# Redesigning a minibinder for a DUF3313 protein

The target is a DUF3313 domain-containing protein from Hyphomonadaceae.

Target sequence: MKHILLAAATLALAPIAQAGEIHISFSEELNEKIADDYGERERERLVDELTEDLMREFAPILSSVGDVNVVIEDARPNRPTFEQMTEQSLSFESISIGGAEMTGEVFSLSGELIASEEYDYFSHDITDSVGRATWSDARRAFSRFATRFADTTEEAMSASSTDEVGR

Starting binder: SEEKEEARKELMELDEKLKKKYKEQGDMLLHEVFDFGYDSMKKNGGRLSKKVREVLIKSLEYLEKYYKGEKKSNIEKALKLLEILQ

A model of the two together, with the target as the first chain:
């Protein structure tokens, strides 16, 4: 019952992780929106876009961290998804305020939490941006989140390194 | 029919070419429409359902109003192929 067993079970359940793996998941609410409204096609698109941004921003430190776990809490399209257009008869012309909300946690190579980040961005209004694609504002939110999360992680790693030297 | 089969093959080739081209150019609106058309045909043995075909036509007709030159010409080519498939 003691968590010496929990610590041992943690080590047994999470063998030494490979450096630099990025894992993206969705909140329960967004999973339901994708399955019931946006369409399953959008799941892979959102994951691919966010993964690309995270890989770019974490590249300098990816070999120095373990798992990078990100949850997309919400995402809203600037235009109807094609599933919405085919199944709900929504118009391609229907522009809306889009964006996304993410939370992230990054762990050390030994499995300890290094840093966390939360970020959301939704556009202020519908401007005359006629060129916005389905996930344009979500992609902007992803890019900003990835930058902030990597910066927060680097700051946390630097602070921890300074403490060790000062001991 | 033979005419429809030829149009499906030509449309799939066109969509594949244009989705890549417009992604490279950063035109995400055109990219998305051609990508949807290509993906739909690839997943459905080269065919398009009536719903998907209608959505593609409406989307391309909307975009045609705002594009000029080569982009407009490519939209018109896709629309002609989709019309044959109706």
């Amino acid at each position: 019952m003691k968590h010496i067993l929990l610590a041992a079970a943690t080590l047994a359940l999470a063998p030494i992780a490979q450096a630099g793996e990025i894992h993206i998941s969705f909140s329960e609410e967004l999973n339901e929106k994708i399955a019931d409204d946006y369409g399953e096609r959008e799941r892979e698109r959102l994951v691919d876009e966010l993964t690309e941004d995270l890989m770019r921003e974490f590249a300098p430190i990816l070999s120095s961290v373990g798992d990078v776990n990100v949850v997309i809490e919400d995402a809203r399209p600037n235009r109807p998804t094609f599933e919405q257009m085919t199944e709900q008869s929504l118009s391609f012309e229907s522009i809306s305020i889009g964006g996304a909300e993410m939370t992230g946690e990054v762990f050390s190579l030994s499995g300890e939490l290094i840093a966390s980040e939360e970020y959301d961005y939704f556009s202020h209004d519908i401007t005359d941006s006629v060129g916005r694609a389905t996930w344009s504002d979500a992609r902007r939110a992803f890019s900003r989140f990835a930058t902030r999360f990597a910066d927060t992680t680097e700051e946390a790693m630097s602070a921890s390194s300074t403490d060790e030297v000062g001991r | 029919s033979e005419e429809k089969e030829e149009a499906r093959k030509e449309l799939m080739e066109l969509d594949e070419k244009l989705k890549k081209k417009y992604k490279e150019q950063g035109d995400m609106l055109l990219h998305e429409v051609f990508d949807f058309g290509y993906d739909s045909m690839k997943k459905n043995g080269g065919r398009l359902s009536k719903k998907v075909r209608e959505v593609l036509i409406k989307s391309l007709e909307y975009l045609e109003k705002y594009y000029k030159g080569e982009k407009k010409s490519n939209i018109e080519k896709a629309l002609k192929l989709l019309e044959i498939l109706q």

All structures and binding effects here are model predictions, and experiments might show otherwise.

## 1. Leu29Gln and Val52Leu

After Leu29Gln and Val52Leu, the binder is predicted to hold the target about as tightly as the template, our best design so far and at present the starting sequence. In binder helix 2, Gln29 gives up leucine's contact with target Phe92 but hydrogen-bonds to target Arg79 and the Gly131 backbone. In helix 3, Leu52 reaches target Thr86 more fully. The gains may simply offset the lost hydrophobic contact, and the template stays.

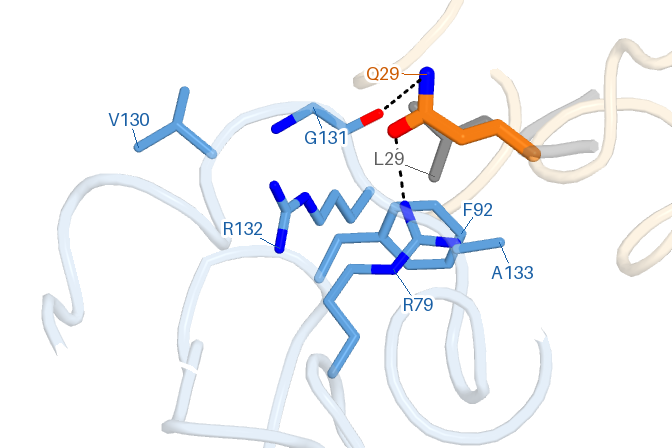
Leu29Gln near target Arg79, Phe92 and Gly131, with the old side chain gray, the new one orange and target residues blue. The close-ups each come from a single predicted structure, whose polar contacts are dashed; the text follows the consensus of the predictions, so the two can differ.

## 2. Met28Tyr and Asp39Asn

This mutant carries Met28Tyr and Asp39Asn in helix 2, and the computed outcome is essentially no change. Tyrosine lies against target Arg139, as methionine did. Asn39 still touches target Arg41 but has no charge for a salt bridge, and binder Val33 loses contact with target Phe92. Neither replacement is kept.

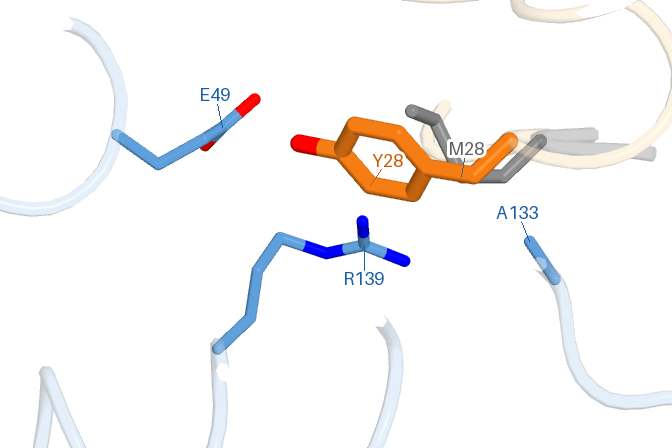
Met28Tyr with target Glu49, Ala133 and Arg139.

## 3. Leu63Phe and Lys65Trp

The predicted effect of Leu63Phe with Lys65Trp is strongly unfavorable. In the template's helix 3, Leu63 rests against target Phe92, while Lys65 has no lasting partner. The mutant cannot be placed reliably on the target, so crowding by the larger rings is only a guess.

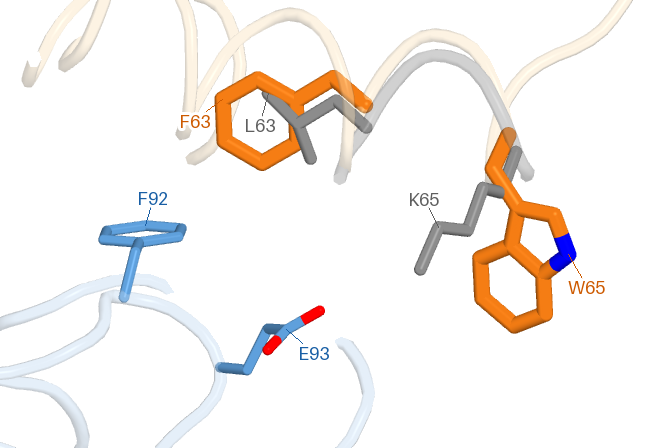
Leu63Phe and Lys65Trp beside target Phe92 and Glu93.

## 4. Lys51Arg, Val55Leu and Leu63Gln

Modelled with the target, the Lys51Arg, Val55Leu, Leu63Gln mutant appears to be a much weaker binder. These helix 3 positions supplied a salt bridge to target Glu87, a snug contact with Phe82, Met85 and Thr86, and a contact with Phe92, respectively. Arginine preserves the charge, so I suspect the other replacements, though there is no trustworthy complex to check.

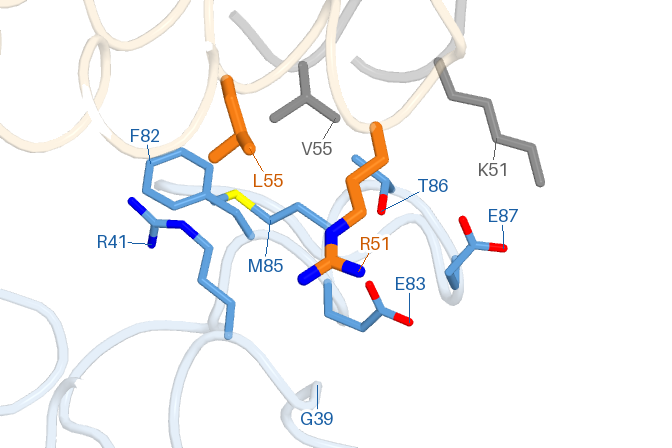
Val55Leu and Lys51Arg, laid onto the template's pose, near target Phe82, Met85, Thr86 and Glu87.

## 5. Leu29Tyr, Phe36Leu and Tyr62Glu

The model suggests that Leu29Tyr, Phe36Leu and Tyr62Glu together loosen binding greatly. Binder Leu29 and Tyr62 both touched target Phe92, and binder Phe36 lay against target Arg41 and Phe82. The mutant's position is uncertain, but it loses the rings at 36 and 62 and could put an acid beside target Glu93, any of which might hurt.

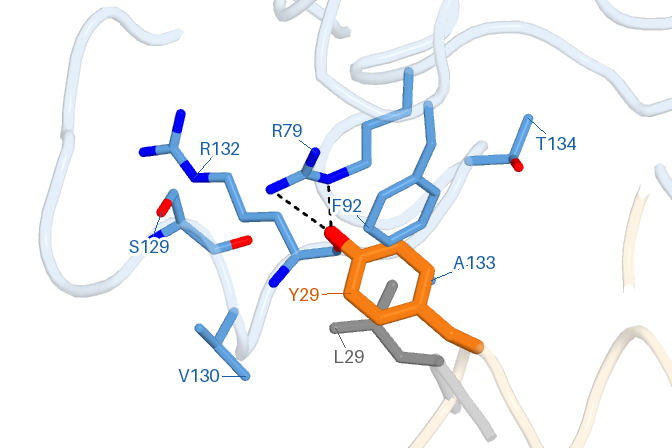
Leu29Tyr among target Arg79, Phe92, Arg132 and Ala133.

## 6. Met28Ile, Glu32Met and Asp39Pro

Swap in Met28Ile, Glu32Met and Asp39Pro, and predicted binding is weaker, with no dependable binding mode. Methionine cannot reproduce binder Glu32's salt bridge to target Arg45 or its hydrogen bonds to Thr134. Proline removes the acid facing target Arg41 and may distort helix 2. Any contribution from Ile28, at the position facing target Arg139, cannot be separated out.

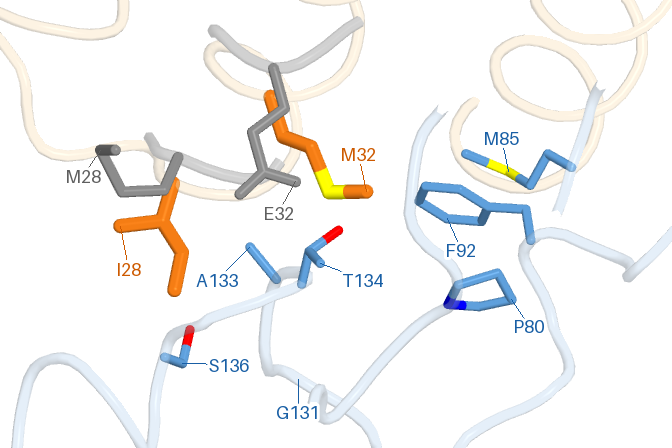
Glu32Met and Met28Ile near target Phe92, Ala133, Thr134 and Ser136.

## 7. Leu63Gln and Lys65Phe

With Leu63Gln and Lys65Phe, the binder is expected to grip far more loosely than the template. Again no convincing complex emerges. Gln63 also appeared in mutant 4, so a polar amide may be unwelcome where leucine met target Phe92, but Phe65 could share the blame.

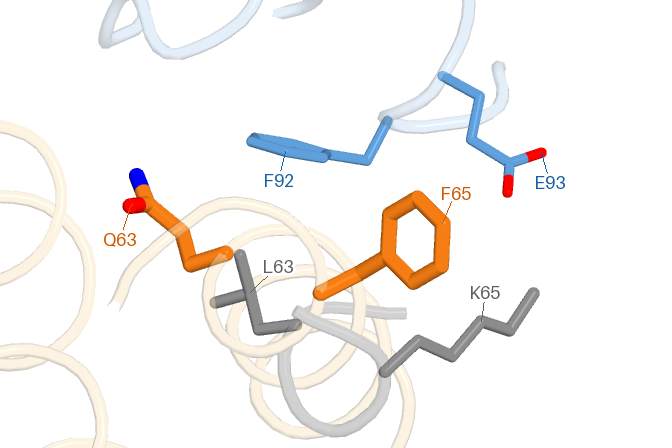
Leu63Gln and Lys65Phe with target Phe92 and Glu93.

## 8. Phe36Leu, Asp39Glu and Lys51Arg

Here the replacements are Phe36Leu, Asp39Glu and Lys51Arg, and predicted binding declines. Arg51 keeps the salt bridge to target Glu87 and adds a hydrogen bond to the Thr86 backbone. However, Leu36 retains only target Phe82, and Glu39 forms no stable contact despite its unchanged charge. Both have let go of target Arg41, which plausibly outweighs the new bond.

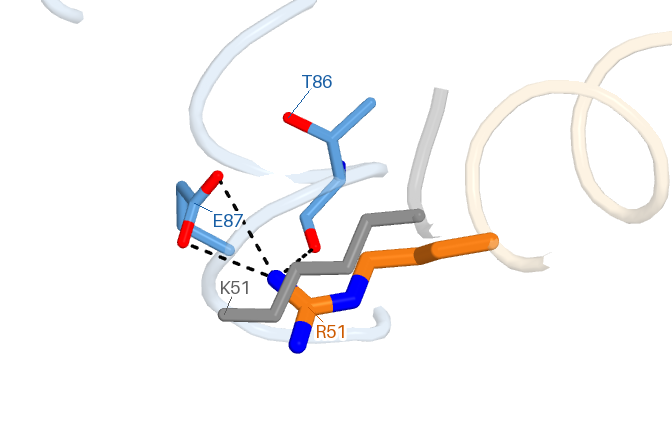
Lys51Arg beside target Thr86 and Glu87.

## 9. Phe36Val, Tyr62Leu and Leu63Tyr

Phe36Val, Tyr62Leu and Leu63Tyr have a strongly unfavorable computed effect. The binder loses the rings that met target Phe82 and Phe92, and gains bulk at 63. Smaller aliphatic groups may cover those surfaces poorly, although the complex is too uncertain to tell.

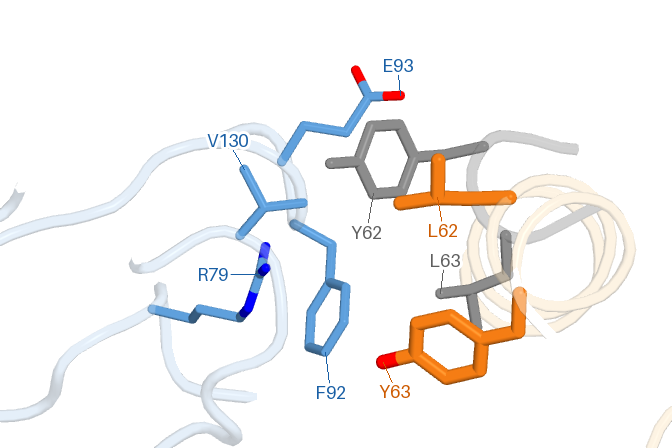
Tyr62Leu and Leu63Tyr near target Arg79, Phe92, Glu93 and Val130.

## 10. Asp15Phe, Val55Thr and Tyr62Phe

The Asp15Phe, Val55Thr, Tyr62Phe mutant seems to bind much like the template in the model. Position 15, in helix 1, stays clear of the target. Thr55 keeps target Met85 and Thr86 but loses Phe82, while Phe62 keeps target Phe92 and Glu93 and adds Val130. The tyrosine hydroxyl looks dispensable, but the template is unchanged.

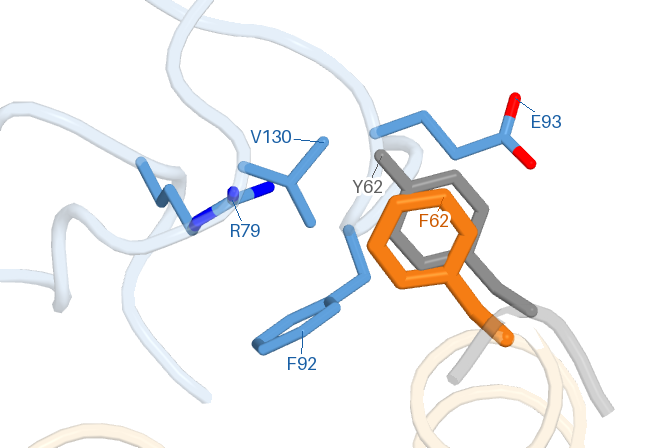
Tyr62Phe with target Arg79, Phe92, Glu93 and Val130.

## 11. Met28Leu, Val33Ala and Tyr62Arg

Modelling indicates that Met28Leu, Val33Ala and Tyr62Arg loosen binding. Leu28 still meets target Arg139, and Arg62 keeps target Phe92 and Glu93 while hydrogen-bonding to Ser91. Ala33 loses target Phe92 and only grazes Phe82. With a shorter side chain at 33 and no ring at 62, the hydrophobic cover around target Phe92 is probably thinner.

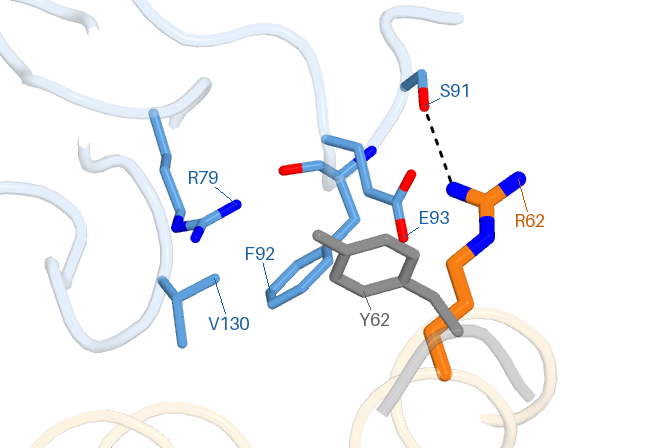
Tyr62Arg near target Ser91, Phe92 and Glu93.

## 12. Lys21Glu, Glu32Asp and Ser59Ala

Put in Lys21Glu, Glu32Asp and Ser59Ala, and the binder comes out much weaker in the prediction. Binder Lys21 had no regular partner, and Ser59 touched target Phe92. Asp32 may be too short to reach both target Arg45 and Thr134, but without a reliable complex this remains conjecture.

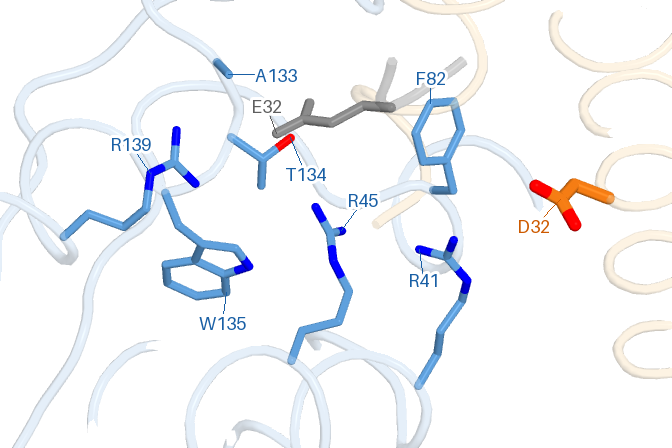
Glu32Asp, laid onto the template's pose, near target Arg45, Ala133 and Thr134.

## 13. Glu32Lys and Leu63Met

After Glu32Lys and Leu63Met, the predicted hold is far looser than the template's. Lysine brings a positive charge to the position that paired with target Arg45, so repulsion is plausible. Met63 also alters a contact with target Phe92, and the poorly defined complex cannot distinguish the effects.

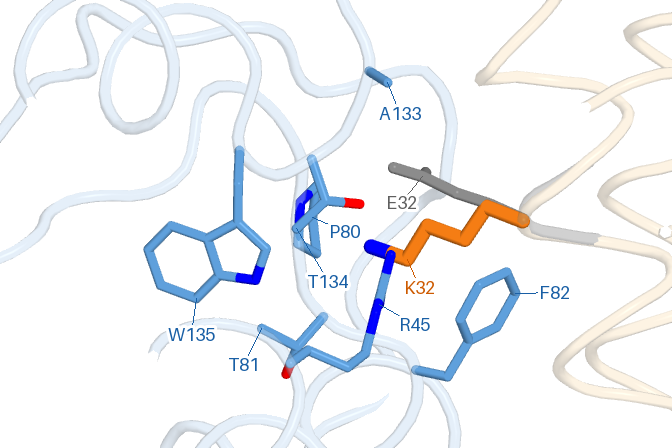
Glu32Lys, laid onto the template's pose, near target Arg45, Phe82 and Thr134.

## 14. Met28Tyr and Ser40Ala

Met28Tyr is now paired with Ser40Ala, and the computed outcome is an improvement. Tyr28 takes over methionine's contact with target Arg139, and position 40 has no persistent contact before or after, so the contacts do not explain the gain. Alanine may stabilize helix 2, or Asp39Asn may have masked a benefit of tyrosine in mutant 2. This mutant becomes the template.

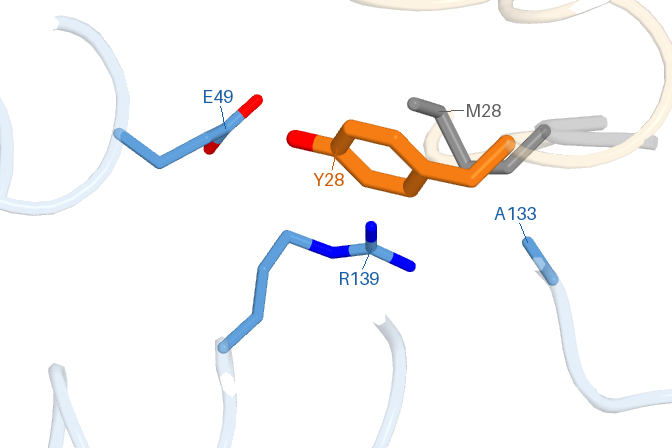
Met28Tyr near target Glu49, Ala133 and Arg139.

## 15. Tyr28Asn, Tyr62Phe and Leu63Ala

Tyr28Asn, Tyr62Phe and Leu63Ala are together predicted to favor binding. Asn28 hydrogen-bonds to target Arg139, Phe62 adds target Arg79 to its contacts with Phe92 and Glu93, and Ala63 withdraws from Phe92.

The rest of the interface adjusts. Binder Phe36 now reaches target Met85 and Phe92, and binder Lys51 hydrogen-bonds to target Ser89. Meanwhile binder Leu29 leaves target Arg79 and Arg132, and binder Glu32 loses a salt bridge the template made with target Arg139.

Leucine at 63 is evidently not essential. Alanine may leave room for the helices to settle around target Phe92, which would fit the poor showing of mutants with Phe, Tyr, Gln or Met there, though none tests that position alone. All three replacements enter the template.

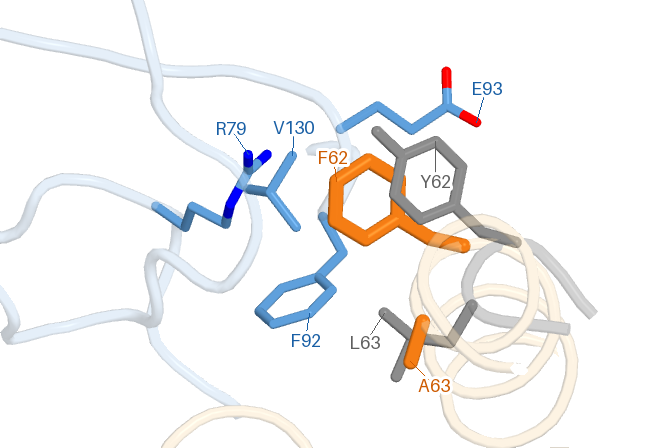
Tyr62Phe and Leu63Ala with target Arg79, Phe92 and Glu93.

## 16. Leu29Pro, Leu56Gln and Phe62Val

In the model, the Leu29Pro, Leu56Gln, Phe62Val mutant looks a much weaker binder and finds no clear placement. Binder Leu29 and Phe62 both touched target Phe92, while Leu56 only brushed target Phe82. Proline may disrupt helix 2, glutamine may unsettle hydrophobic packing, and valine lacks the reach of a ring. The template stands.

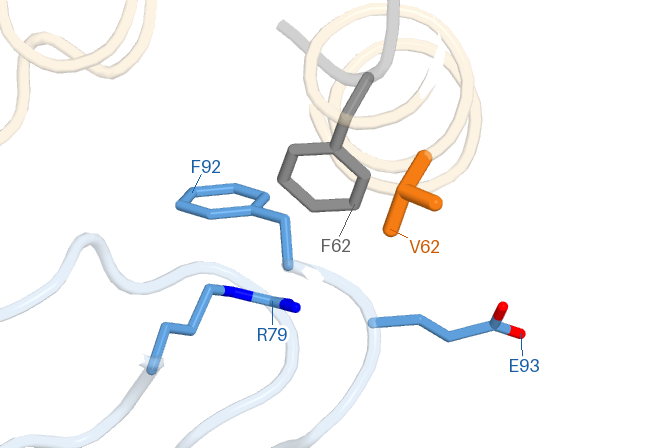
Phe62Val beside target Arg79, Phe92 and Glu93.

## 17. Asn28Tyr, Glu32Thr and Lys43Asn

The modelled complex suggests that Asn28Tyr, Glu32Thr and Lys43Asn tighten binding. Tyr28 now spreads across target Ala133, Trp135, Ser136 and Arg139, trading asparagine's hydrogen bond to Arg139 for one to the Trp135 backbone. Thr32 keeps target Phe92 and Ala133 but gives up the hydrogen bonds to Thr134, and Asn43 just skims target Arg41. Binder Val52 gains target Phe82, while binder Leu29 loses target Gly131 and binder Asp35 loses its salt bridge to target Arg41.

Glutamate at 32 is thus dispensable in this setting. Compact, neutral threonine may make room for the tyrosine, whereas Asp, Met and Lys, tried in the starting background, may have had the wrong shape or charge. These replacements are kept.

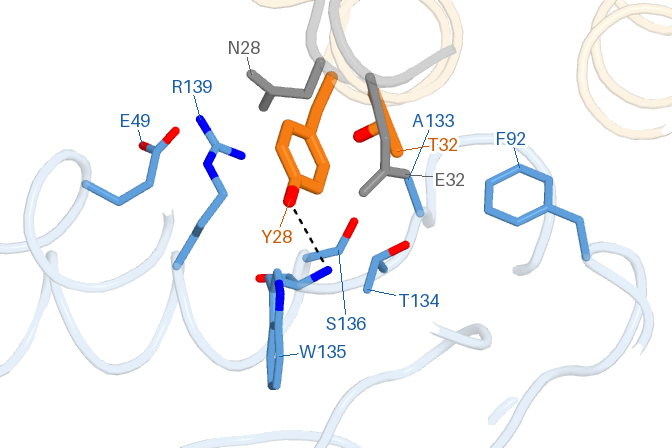
Asn28Tyr and Glu32Thr near target Phe92, Ala133, Trp135 and Arg139.

## What this target wants from a binder

Mutant 17 is the best design overall, with a confidently modelled interface and far better predicted binding than the start. It carries Met28Tyr, Glu32Thr, Ser40Ala, Lys43Asn, Tyr62Phe and Leu63Ala.

Final binder: SEEKEEARKELMELDEKLKKKYKEQGDYLLHTVFDFGYDAMKNNGGRLSKKVREVLIKSLEFAEKYYKGEKKSNIEKALKLLEILQ

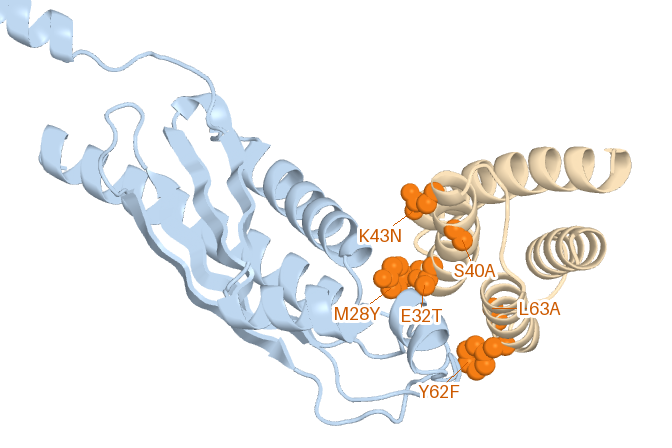
The final complex, with the target pale blue, the binder pale orange and side chains that differ from the start as orange spheres.

The predictions favor a largely hydrophobic face built around the target's Phe92 and Phe82. Binder Leu29, Thr32, Val33, Ser59 and Phe62 surround Phe92, binder Ala40, Val52 and Val55 meet Phe82, and binder Phe36 spans both. The best designs keep aromatic rings at 36 and 62 and alanine at 40 and 63. Tyrosine at 28, paired with threonine at 32, covers the target surface around Trp135 and Arg139.

Around this face, the model favors complementary charges. Binder Asp35 and Asp39 engage target Arg45, with Asp39 also holding Arg41. Binder Lys23 pairs with target Glu49 and Glu52, and binder Lys65 with target Glu93.

The predictions argue against losing the rings at 36 or 62, large side chains replacing leucine at 63, a positive charge at 32, and proline in helix 2. Since every mutant combines replacements, these preferences are inferences from combinations and may depend on the neighboring residues.